User: What surface does this nanobody cover on its target, a bacterial FeoA domain protein?

Target: MTLAEAKEGKHFIVTATRSDEVTMQAVRFGIGEGARIGIAKNIKGGPVIIALNEMELAVGRDVAFQIDVSEVG

Starting nanobody, numbered sequentially along the chain: DVQLQESGGGLVQAGGSLRLSCAASGSNYILSSMGWWRQAPGKEREFVARIDNFRDTDLADSVKGRFTISIDSAENTLALQMNRLKPEDTAVYYCFAKSGSDYWGQGTQVTVSS

The predicted pose of the binder on its target:
Amino acid sequence: MTLAEAKEGKHFIVTATRSDEVTMQAVRFGIGEGARIGIAKNIKGGPVIIALNEMELAVGRDVAFQIDVSEVG
Amino acid sequence: DVQLQESGGGLVQAGGSLRLSCAASGSNYILSSMGWWRQAPGKEREFVARIDNFRDTDLADSVKGRFTISIDSAENTLALQMNRLKPEDTAVYYCFAKSGSDYWGQGTQVTVSS
Repeated sequence: MTLAEAKEGKHFIVTATRSDEVTMQAVRFGIGEGARIGIAKNIKGGPVIIALNEMELAVGRDVAFQIDVSEVG
Repeated sequence: DVQLQESGGGLVQAGGSLRLSCAASGSNYILSSMGWWRQAPGKEREFVARIDNFRDTDLADSVKGRFTISIDSAENTLALQMNRLKPEDTAVYYCFAKSGSDYWGQGTQVTVSS
């Protein structure tokens, strides 16, 4: 599944990023392949708000559709 | 890329209030913070307020206790509530977002008359 479909309150591991541009952005923010993330908020039409350690990031939906994730736990 | 559009500026009497909004549009971004800077005529642009990591707020000393920064997650807008405005708050107010690079809005004029 992609990050765009990830449900609030669940945890995921990033398994792939689909373009060089998205990969560079993801790596810059520490959410490249292998990263563990939580979903704080996912409202259609808005960004996906993810939790990483003690910070949150707003991920725009075009980027979220290009990040593959697998649910953990 | 993200595009930022400010609204809510205008003319207000000293002691009054204004609420600025900044709408972030676009879908190809990752944002770590958003905030507000301002520039008065003949002066350099100065920091006003910011939300870091969408949780930690920081305000310039000159506006603490008068201004409040917030994000309306339902509307995906950044807001700056400005109370007890003073003539020295007169400036163009710019919305700012950080995503590896810095993104700026075009600015909205706030004029506080005495």

Reply: It covers the target strand from Met55 to Val59 and the nearby helices bearing Gln25, Phe29 and Val63, mainly with CDR1 and CDR2. All structures and binding effects here are computed, and none is measured.

User: What does R55Y in CDR2 do?

Reply: It is predicted to weaken binding. The binder's Arg55 lies against target Glu54 and hydrogen bonds to its backbone. Tyrosine loses that bond and only grazes the surface, perhaps lacking arginine's flexible reach.

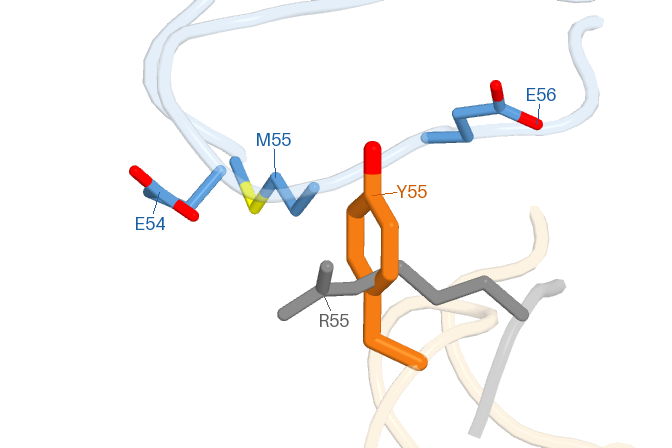
R55Y beside target Glu54, Met55 and Glu56, with the old side chain gray, the new one orange and target residues blue. Only one of the repeated predictions is pictured each time, with dashes for its possible hydrogen bonds; the text follows the consensus of the predictions, so the two can differ.

User: And S27Y/I30T in CDR1?

Reply: This mutant scores far below the start and has no reliable placement. The binder's Ser27 hydrogen bonds to target Asp62, while Ile30 nestles among target Gln25, Phe29, Leu57, Val59 and Val63. Tyrosine may crowd the first site, or threonine may be too small and polar for the second.

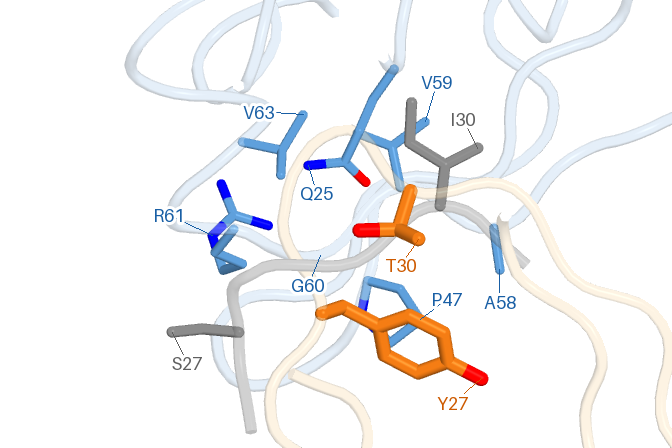
S27Y/I30T overlaid on the earlier pose, near target Gln25, Val59, Arg61 and Val63.

User: What about L31A/N53S, spanning both loops?

Reply: Predicted binding is reduced, and the pose becomes uncertain. The binder's Leu31 and Asn53 form backbone hydrogen bonds with target Ala58 and Glu56, and Asn53 also touches target Met55. Smaller side chains could keep such bonds, so the contacts leave the loss largely unexplained.

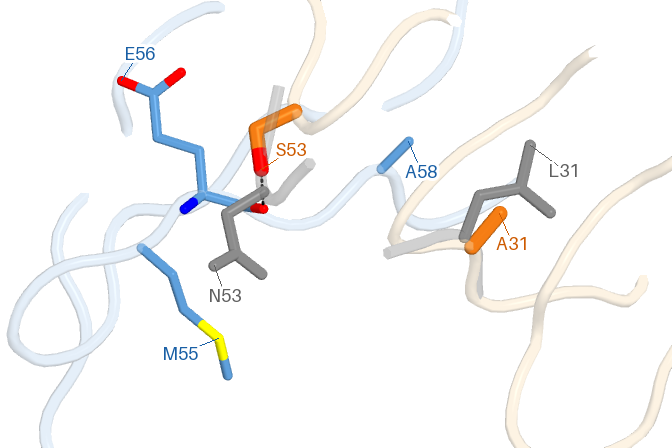
L31A/N53S with target Met55, Glu56 and Ala58.

User: How does F54H in CDR2 fare?

Reply: It is less likely to bind, by the model. The binder's Phe54 rests on target Glu56 and Ala58. Histidine yields no trustworthy pose, but its smaller, more polar ring plausibly covers that patch less well.

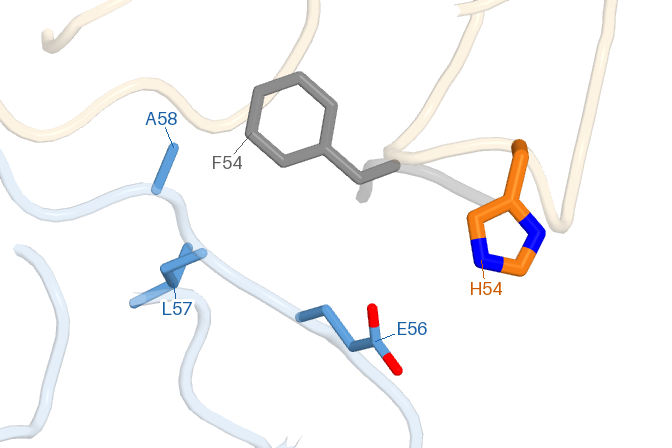
F54H overlaid on the earlier pose, beside target Glu56, Leu57 and Ala58.

User: And N53H?

Reply: Predicted binding is improved, making this the best design so far. Like asparagine, the binder's His53 touches target Met55 and bonds backbone to backbone with target Glu56. The ring may offer a broader packing surface, though the unchanged contacts cannot confirm that.

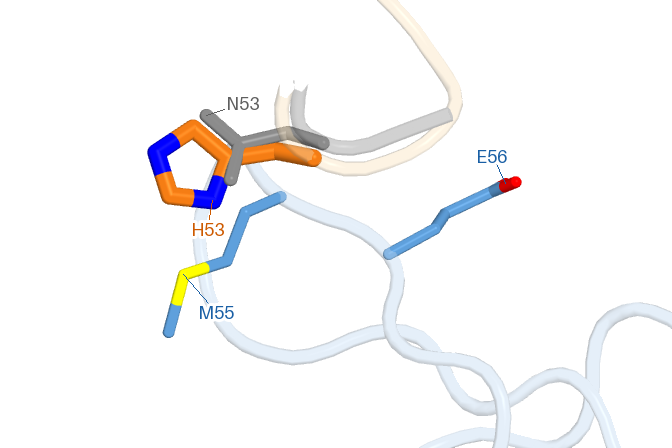
N53H beside target Met55 and Glu56.

User: With His53 kept, what does S32L/S99H do?

Reply: The pair is predicted to diminish binding sharply. The binder's Ser32 in CDR1 sits against target Phe29, which Ser99 in CDR3 just brushes. The mutant has no dependable pose, so whether either larger side chain fits poorly there remains open.

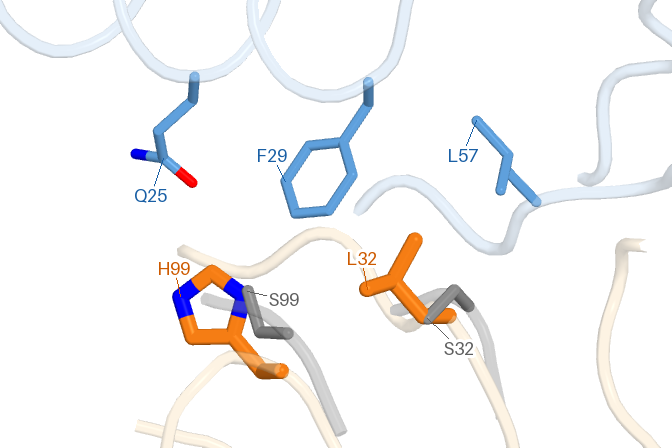
S32L/S99H near target Gln25, Phe29 and Leu57.

User: What happens with Y29Q/H53R?

Reply: It scores far below the best design so far, and its placement is unresolved. The binder's Tyr29 in CDR1 lies on target Pro47 and Gly60, with a backbone bond to the latter. Aromatic rings stack well on proline, which glutamine may not reproduce, but replacing His53 could also contribute.

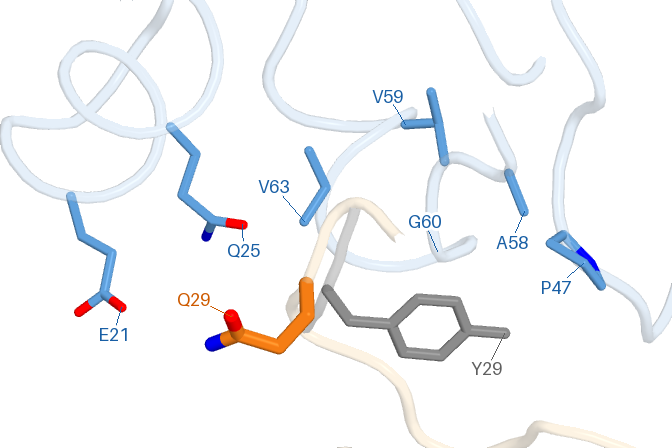
Y29Q, with target residues including Pro47, Ala58 and Gly60.

User: And N28K/H53Y?

Reply: Together they are predicted to weaken binding. The binder's Asn28 in CDR1 hydrogen bonds to target Glu21 and Gln25, whereas lysine merely leans on target Asp62. Tyr53 keeps histidine's contacts and adds target Leu57, so the lost bonds are a plausible, unproven cause.

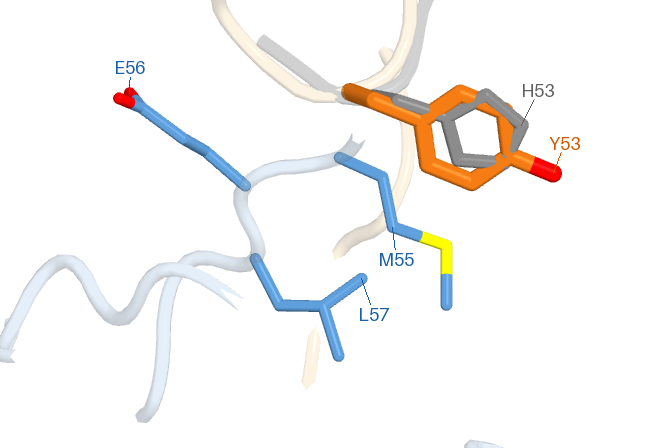
H53Y beside target Met55, Glu56 and Leu57.

User: What about D52R/H53F in CDR2?

Reply: This mutant is predicted to boost binding greatly and becomes the best design so far. The binder's Phe53 gives up histidine's Met55 contact and backbone bond, settling on target Ile49, Glu56, Leu57 and Ala58, a largely nonpolar patch. Asp52 has no steady partner, and Arg52 only skims target Glu56, though reversing the charge may suit that acidic neighbor. Either mutation could contribute, and together they outweigh the loss of binder Ser27's backbone bond to target Val63.

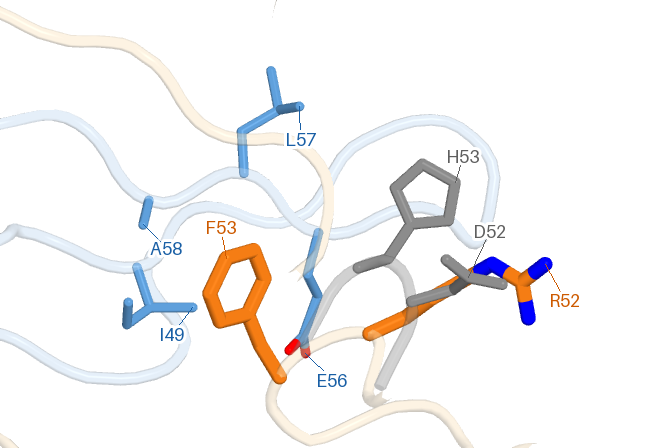
D52R/H53F near target Ile49, Glu56, Leu57 and Ala58, with the old binder overlaid on the new pose.

User: From that design, what does F53I do?

Reply: Predicted binding is greatly reduced. Isoleucine still reaches target Ile49 and Glu56 but loses Leu57 and Ala58. Hydrophobicity alone therefore seems insufficient, and the broad, flat ring probably spans the patch better.

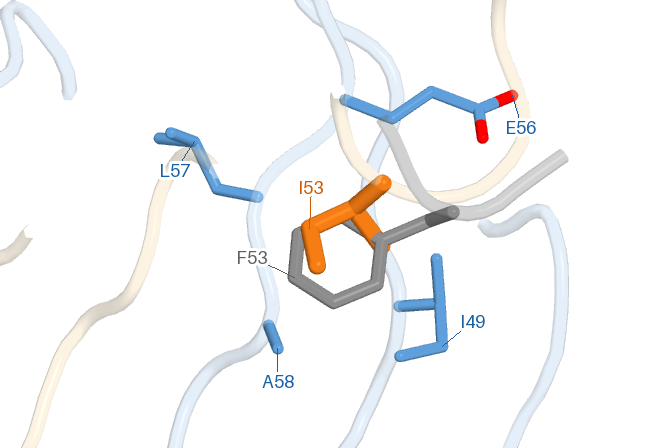
F53I with target Ile49, Glu56, Leu57 and Ala58.

User: And Y29R/I30L in CDR1?

Reply: It is much less likely to bind, by the model, which finds no convincing pose. Arginine removes the ring lying over target Pro47, Ala58 and Gly60. Leucine stays nonpolar but branches differently, and may fit poorly among target Phe29, Leu57 and Val63. Their effects cannot be separated.

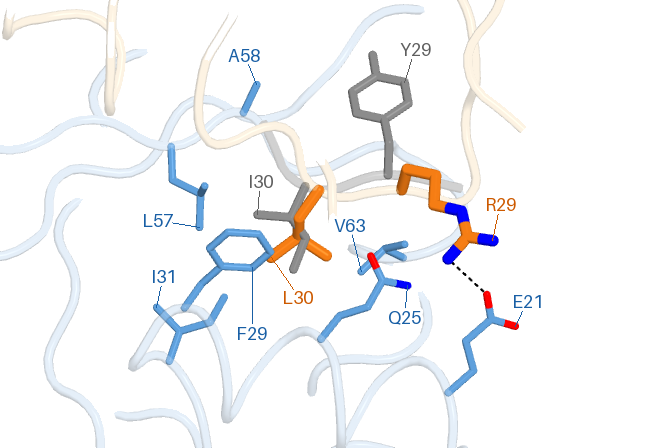
Y29R/I30L near target Gln25, Phe29, Leu57, Ala58 and Val63.

User: How does N28S/R55E compare?

Reply: It scores far below the best design so far. Serine at binder position 28 loses the hydrogen bond to target Gln25. Glutamate at 55 loses arginine's hold on target Glu54, Met55 and Glu56, possibly because that acidic stretch repels it.

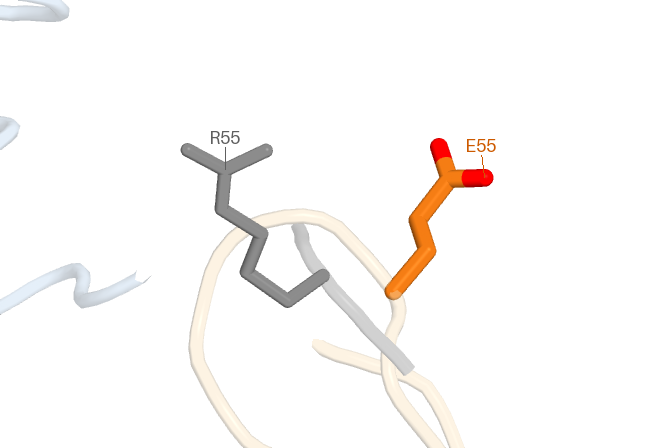
R55E, with the old binder overlaid on the new pose and no target residue close enough to draw.

User: What about I30H/F53P?

Reply: Predicted binding is reduced steeply, leaving no credible pose. Histidine brings polarity to binder Ile30's greasy site by target Leu57 and Val63, while proline removes Phe53's aromatic ring and constrains the CDR2 backbone. Either could be costly.

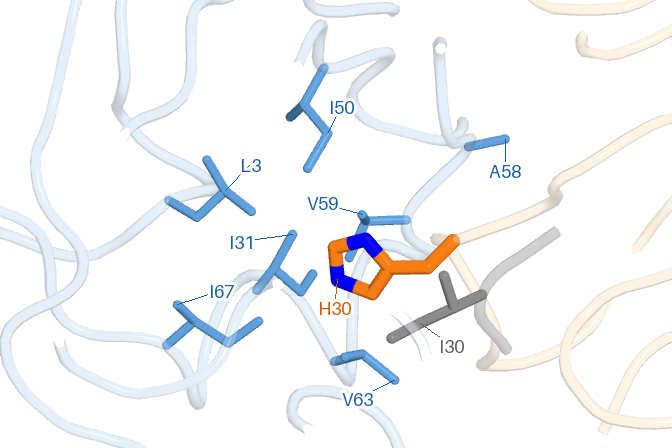
I30H overlaid on the earlier pose, near target Ala58, Val59 and Val63.

User: And F53Y/R55K?

Reply: These are predicted to weaken binding considerably, despite being conservative. The binder's Tyr53 retains target Ile49, Glu56 and Ala58 but loses Leu57. Lys55 stays positive yet loses the bond to target Glu54's backbone and makes only glancing contact. The added hydroxyl, the missing guanidinium group or both may be responsible.

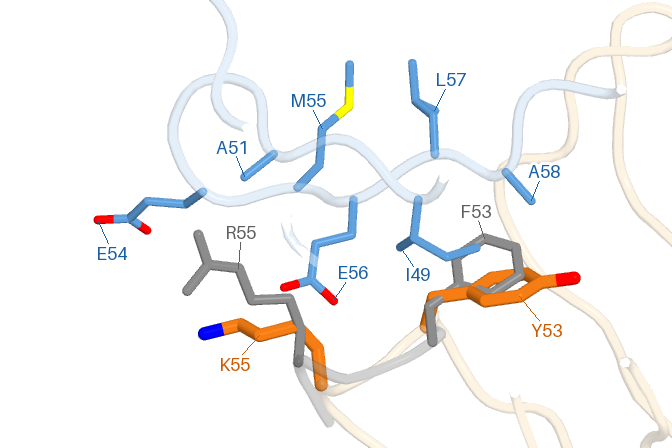
F53Y/R55K with target Ile49 and the stretch from Glu54 to Ala58.

User: What does L31F/G100D, in CDR1 and CDR3, do?

Reply: It is predicted to strengthen binding and is now the best design so far. The binder's Gly100 scarcely meets the target, whereas Asp100 forms a salt bridge with target Arg28 and presses against Phe29. The binder's Phe31 keeps leucine's backbone bond to target Ala58, and Ser27 gains contacts around target Gly60 to Asp62. The charge pair is an appealing explanation, but neither mutation is tested alone.

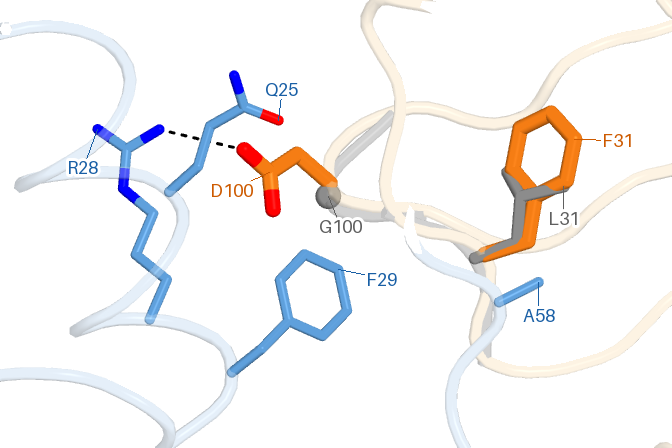
L31F/G100D near target Gln25, Arg28, Phe29 and Ala58.

User: And S32R/R55H on top of that?

Reply: Predicted binding is essentially unchanged, so these mutations are not kept. The binder's Arg32 makes firmer contact than serine with target Phe29 and Leu57. His55 preserves the bond to target Glu54's backbone but packs only against Glu56, which binder Phe54 no longer touches. Gains and losses may cancel.

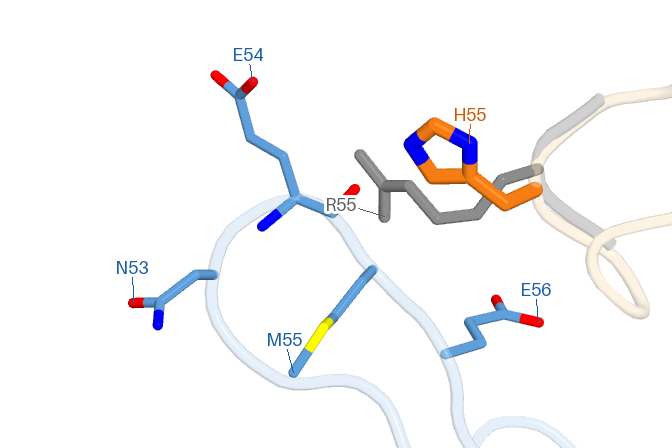
R55H beside target Asn53, Glu54, Met55 and Glu56.

User: Which design comes out best overall?

Reply: The one carrying L31F/D52R/N53F/G100D, which scores far above the start and has a confidently predicted interface.

Its sequence is: DVQLQESGGGLVQAGGSLRLSCAASGSNYIFSSMGWWRQAPGKEREFVARIRFFRDTDLADSVKGRFTISIDSAENTLALQMNRLKPEDTAVYYCFAKSDSDYWGQGTQVTVSS

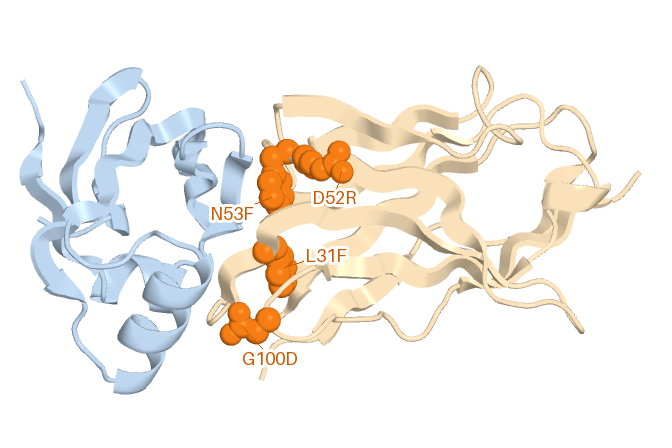
The whole final complex, with the target pale blue, the binder pale orange and side chains that differ from the start as orange spheres.

User: So what does this target want from a binder?

Reply: The predictions favor nonpolar packing along its strand, bordered by polar contacts. In CDR2, that means phenylalanine at binder position 53, spanning target Ile49, Leu57 and Ala58, and another at 54. Position 55 seems to need a donor that reaches target Glu54's backbone, as arginine and histidine do. Arg52 is favored together with Phe53.

In CDR1, the best design keeps a small hydrogen-bonding Ser27 by target Asp62, a polar Asn28, an aromatic Tyr29 over target Pro47, and a branched Ile30 against target Phe29, Leu57 and Val63. The binder's Phe31 bonds through its backbone to target Ala58, and an acidic Asp100 pairs with target Arg28. Evidence for these positions comes from paired mutations, so it is less specific.

The predictions argue against isoleucine in place of binder Phe53, histidine at 54 and tyrosine at 55. More tentatively, they favor avoiding polar replacements for Tyr29 or Ile30, and negative charge facing target Glu54 and Glu56.